The starting design is a three-helix minibinder directed at a cupin 2 barrel domain-containing protein from Halococcus.

Target: MSYTKVNYEETESTQGLHFLRDPLGCEDHGVSVLDAEPNWDGFEHDHADEGEEEVYVLVDGAATITVDDEDVAMDVGDAVRVSPGTTRQITTGDEGAQFVITGAP

Starting design: DVKNYTEKELEEKHEEIMDLGKAWMKKNPGASHMDVIKKVEELADEYGFSPKNTRDVVQMMAFWLAVH

Helix 3 of the binder makes most of the contacts, running past target Q15, L17, W40 and F43. The tail that follows reaches the target's strands and an acidic loop carrying E50 and E52. Helix 2 rests on target E12 to T14 and F19, while helix 1 touches target F43 and E50. All structures and binding outcomes described here are computed, and none has been measured.

Mutations always refer to the binder. Each variant is compared with its parent, the best design up to that point.

## Variant 1: A66W

A66, at the end of helix 3, lies against target L17 and forms a backbone hydrogen bond with target S32. A66W is predicted to weaken binding. No reliable binding pose emerges, probably because the indole ring needs more room than this site offers.

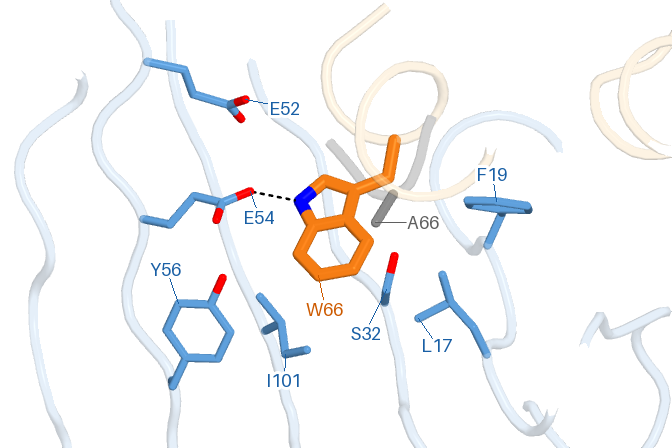
A66W near target L17, S32 and I101, with the old side chain gray, the new one orange and target residues blue. Only one of the repeated predictions is pictured each time, with dashes for its possible hydrogen bonds; the text goes by what most predictions agree on, which may be fewer bonds.

## Variant 2: A62P

A62 in helix 3 only grazes target T14, L17 and F19. The A62P variant is a poorer predicted binder, and its placement is uncertain. Proline cannot donate a backbone hydrogen bond and may distort the main binding helix.

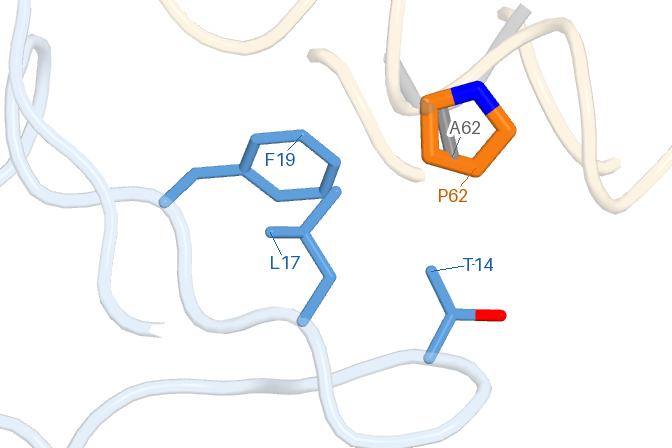
A62P beside target T14, L17 and F19.

## Variant 3: R55Y/F63L

Both mutations fall in helix 3, where R55 makes a backbone hydrogen bond to target Q15 and F63 packs against target L17, L34, W40 and H45. Predicted affinity increases, and the variant becomes the parent.

Y55 keeps the hydrogen bond and adds packing on target Q15, while L63 sits against target F43 and H45. Binder W64 and V67 gain contacts with target H47 and I101, respectively. The smaller leucine may let the helix settle differently, but the gain cannot be assigned to either mutation.

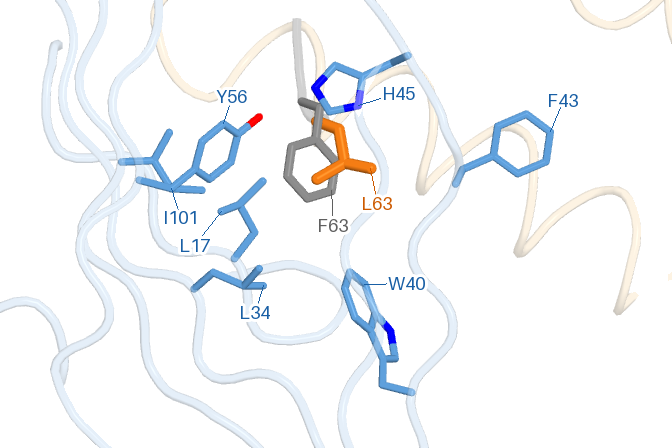
F63L among target L17, L34, W40, F43 and H45.

## Variant 4: A62R

Arginine replaces A62, which lightly touches target T14, L17 and F19. This is predicted to be severely damaging, and the complex cannot be modelled with confidence. A long, charged side chain probably fits poorly in this tight, largely nonpolar space.

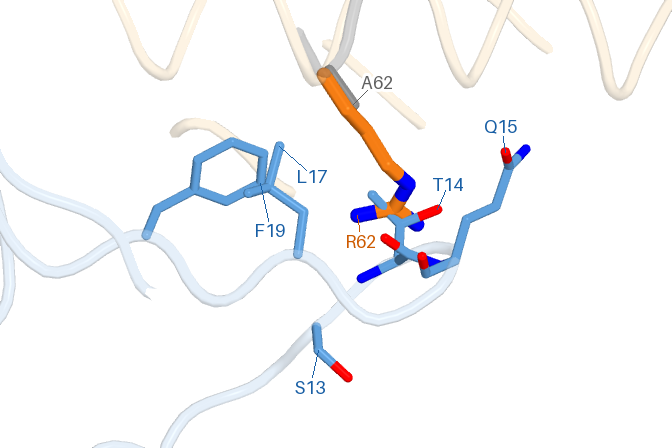
A62R laid onto the parent's pose, near target T14, Q15, L17 and F19.

## Variant 5: K22R

K22 in helix 1 forms a salt bridge with target E50. Predicted affinity is essentially unchanged by K22R, and the parent stays. Arginine keeps the charge but hardly reaches target E50, suggesting that this salt bridge contributes little.

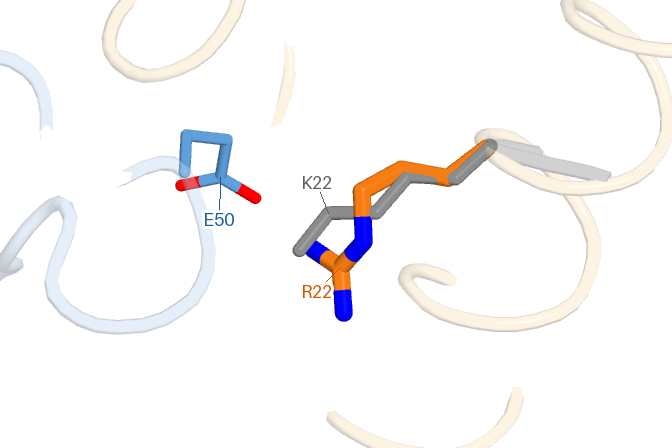
K22R opposite target E50.

## Variant 6: I37L/A66I

I37 in helix 2 rests on target T14, and A66 meets target L17 and S32. The double mutant is inferior by the score.

L37 adds target F19, and I66 packs against target L17, S32 and I101 but loses the backbone hydrogen bond. Binder M34, L63 and W64 lose contacts with target T14, F43 and H47, respectively, although A62 and V67 gain others. Extra bulk at position 66 may shift the helix, but I37L could also be responsible.

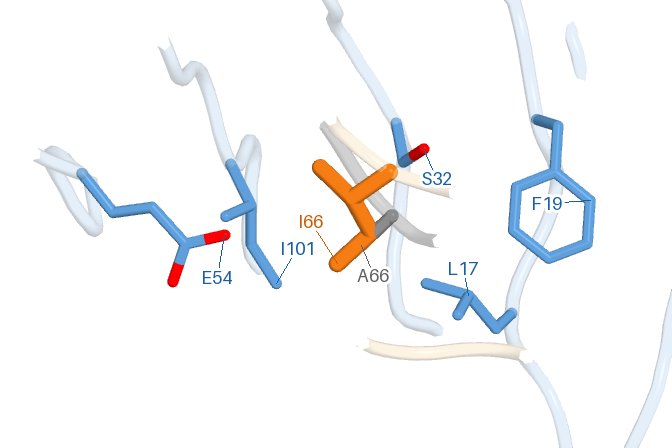
A66I beside target L17, S32 and I101.

## Variant 7: M60R

M60 in helix 3 leans on target F43. M60R is predicted to be tolerated, without displacing the parent. Arginine keeps the contact, plausibly through its long aliphatic portion. Binder L63 picks up target W40 and G42, and A66 picks up target I101, to no evident advantage.

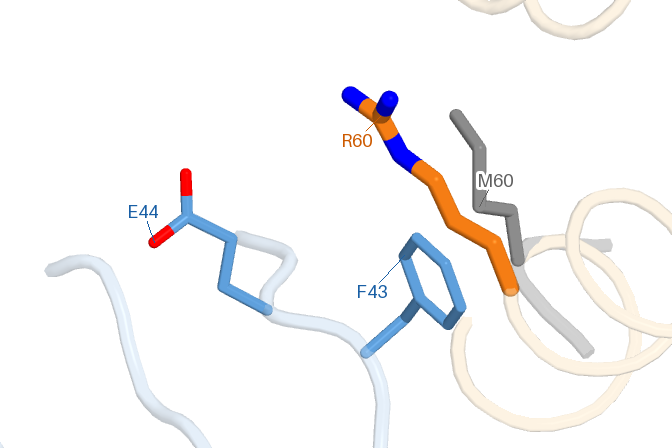
M60R next to target F43 and E44.

## Variant 8: M34Y

M34 in helix 2 covers target E12, S13 and T14. With tyrosine here, predicted binding stays about level, so the mutation is not kept. Y34 hydrogen bonds to the backbone of target E12 and trades target T14 for F19. The gains and losses may cancel.

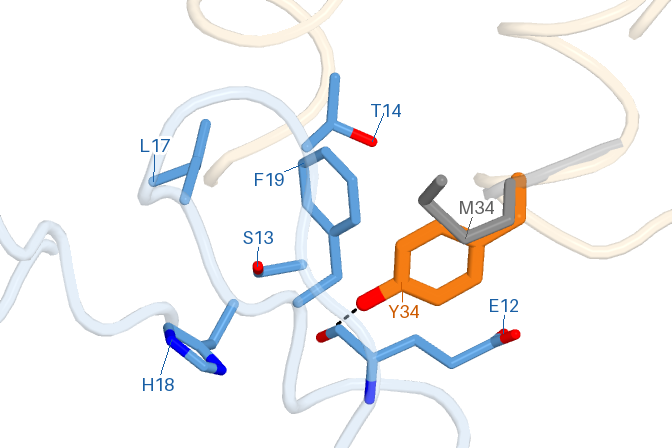
M34Y alongside target E12, S13, T14 and F19.

## Variant 9: V58I

V58 in helix 3 makes only glancing contact with target T14 and Q15. V58I is predicted to be neutral and is left behind. The extra carbon adds no real packing, and binder Q59 loses its contact with target G42.

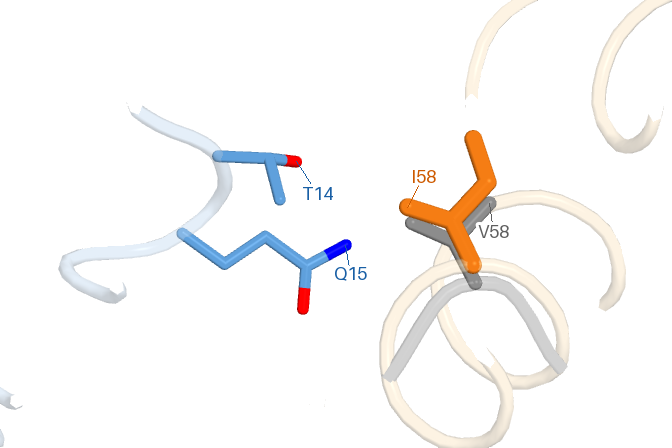
V58I near target T14 and Q15.

## Variant 10: Q59N

Q59 in helix 3 hydrogen bonds to target Q15 and the backbone of target F43, and packs against target W40, G42 and F43. Q59N is comparable by the score, and the parent is retained.

The shorter amide preserves both hydrogen bonds but gives up target W40 and G42. Binder L63 takes over those contacts while losing target H45, and V58 gains target Q15, which may compensate.

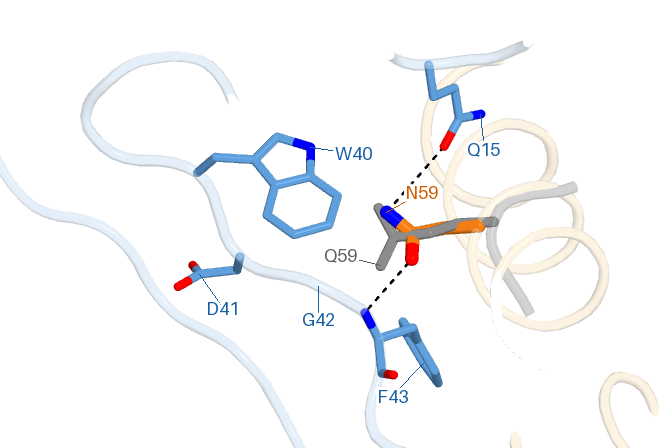
Q59N among target Q15, W40, G42 and F43.

## Variant 11: M34Y/Y55H

M34 lies over target E12 to T14, while Y55 packs on target Q15 and shares a backbone hydrogen bond with it. Together the mutations leave predicted affinity much as it was, and neither is adopted.

Y34 repeats its earlier contacts, and H55 adds another hydrogen bond to target Q15. Since M34Y alone is neutral, either ring seems adequate at position 55.

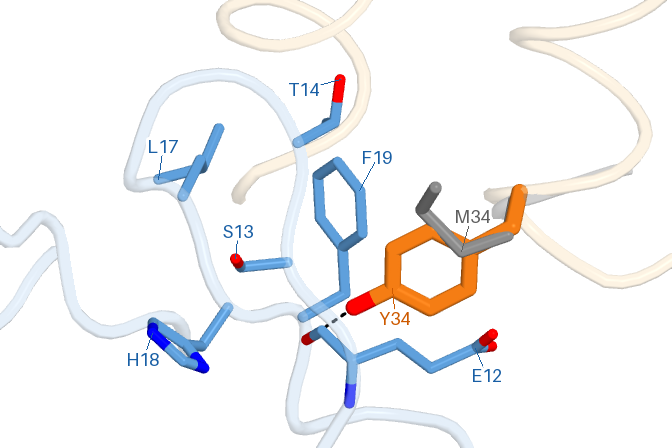
M34Y, from the double mutant, near target E12, S13, T14 and F19.

## Variant 12: V58E/A66V

V58 skims target T14 and Q15, and A66 contacts target L17 and S32. Predicted affinity decreases with this pair.

E58 remains peripheral. V66 keeps the backbone hydrogen bond and packs on target L17, S32 and I101. Binder A62 and V67 gain contacts, but Q59, W64 and V67 lose target W40, H47 and I101, respectively. The resemblance to variant 6 suggests crowding at position 66, though adding a negative charge near an acidic target may also cost something.

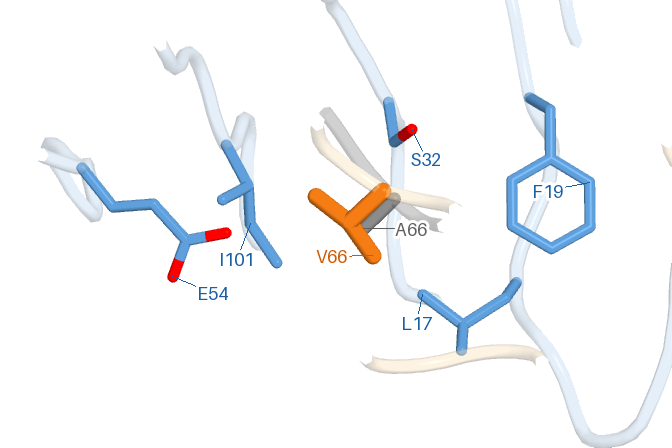
A66V beside target L17, S32 and I101.

## Variant 13: H68K

The C-terminal H68 packs against target E50 and E52, hydrogen bonds to the latter, and makes a backbone hydrogen bond to target R21. H68K is predicted to strengthen binding and is carried forward.

K68 forms salt bridges with target D49, E50 and E52. A flexible, fully positive side chain probably suits this acidic cluster better than a mostly neutral histidine. Binder K22 and W64 switch their polar contacts from target E50 to D49, W64 leaves target H47, and M34 gains target F19.

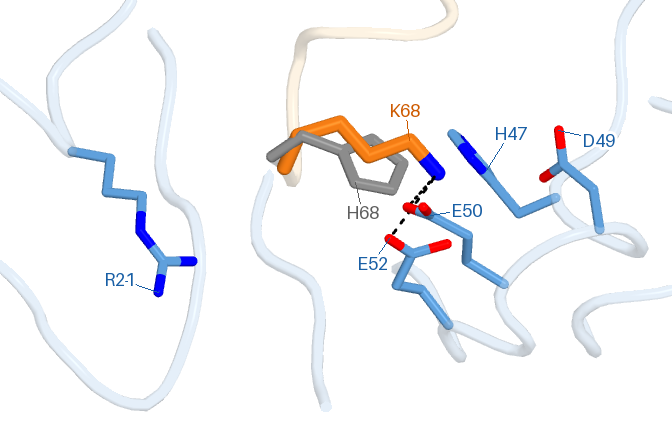
H68K facing target D49, E50 and E52.

## Variant 14: S32N/M60K

Binder S32, in the loop before helix 2, scarcely touches target D22, and M60 rests on target F43. The pair makes little difference to predicted binding and is not retained.

N32 stays at the margin, and K60 keeps the contact with target F43, as arginine did. Small packing changes at binder Q59, L63 and W64 bring no apparent benefit.

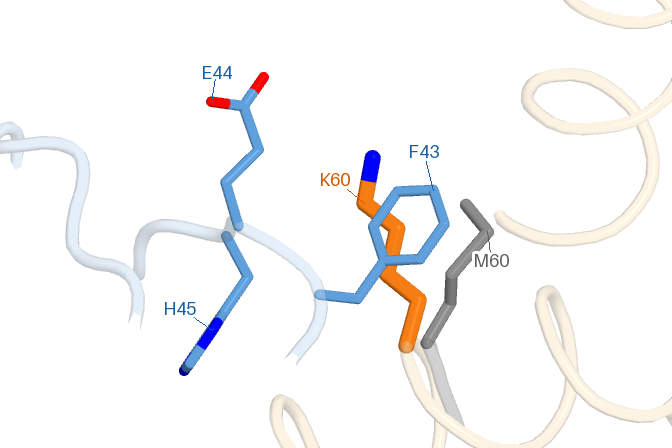
M60K near target F43, E44 and H45.

## Variant 15: D56P

D56 in helix 3 also packs against target F43. D56P gives a poorer predicted binder. P56 keeps that contact, and binder Y55 even gains a hydrogen bond to target Q15, so the contacts do not explain the loss. Strain from proline within the helix is a plausible cause.

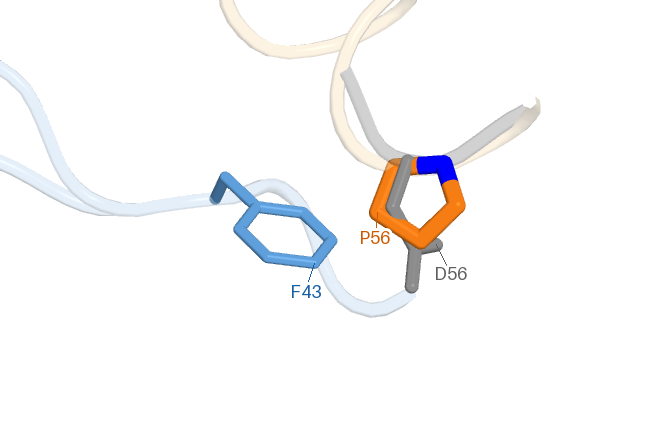
D56P against target F43.

## Variant 16: V58I

V58, still at the edge of target T14 and Q15, becomes isoleucine in the parent that now carries K68. Predicted affinity again holds steady, and valine stays. I58 apparently comes no closer to useful packing than before.

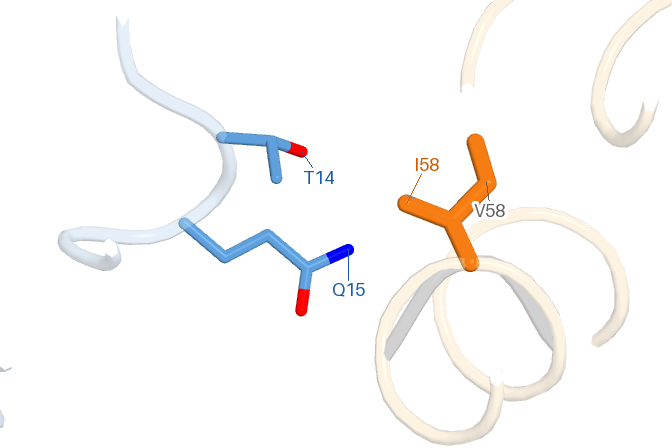
V58I in the K68 background, near target T14 and Q15.

## Variant 17: M60H

Histidine replaces M60, whose packing partner is target F43. The mutation is predicted to be advantageous, and the variant becomes the parent.

H60 packs against the same residue, so no new partner accounts for the gain. Its flat ring may suit the phenyl ring better than the flexible chains of methionine, arginine or lysine do.

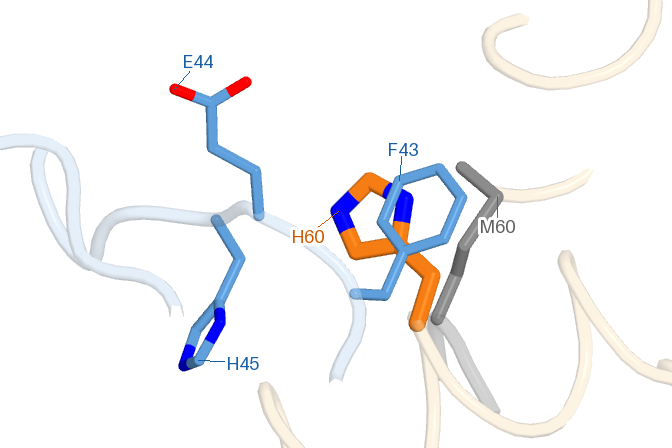
M60H beside target F43, E44 and H45.

## The final design

The best design carries R55Y/M60H/F63L/H68K. It is a far better predicted binder than the starting design, and its interface is modelled with confidence.

Final design: DVKNYTEKELEEKHEEIMDLGKAWMKKNPGASHMDVIKKVEELADEYGFSPKNTYDVVQHMALWLAVK

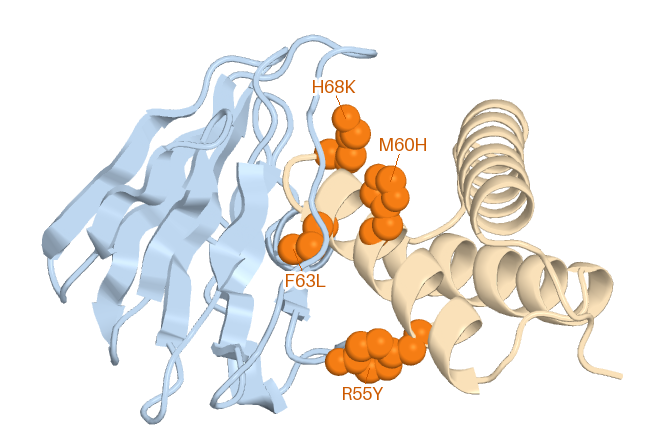
The final complex, with the target pale blue, the binder pale orange and the side chains that differ from the start as orange spheres.

## What this target wants

The predictions favor an intact helix 3 laid across the target's aromatic residues. Target F43 gathers binder H14, D56, Q59, H60 and L63, with histidine the best residue tried at position 60. Position 59 accepts either amide side chain, and position 55 takes tyrosine or histidine against target Q15. Leucine serves at position 63, although its benefit is seen only together with Y55.

At the C-terminal end, the predictions favor lysine at position 68, facing the acidic loop of target D49, E50 and E52. Binder W64 packs on that loop, L65 on target F19, and V67 on the strand at target I101 to G103, but none of these three is varied. Binder positions 22, 34 and 58 tolerate the single substitutions tried without predicted gain.

Alanine is favored at binder positions 62 and 66, where the helix approaches target L17. The changes to avoid are arginine at 62, tryptophan and probably branched side chains at 66, and proline at 56 or 62.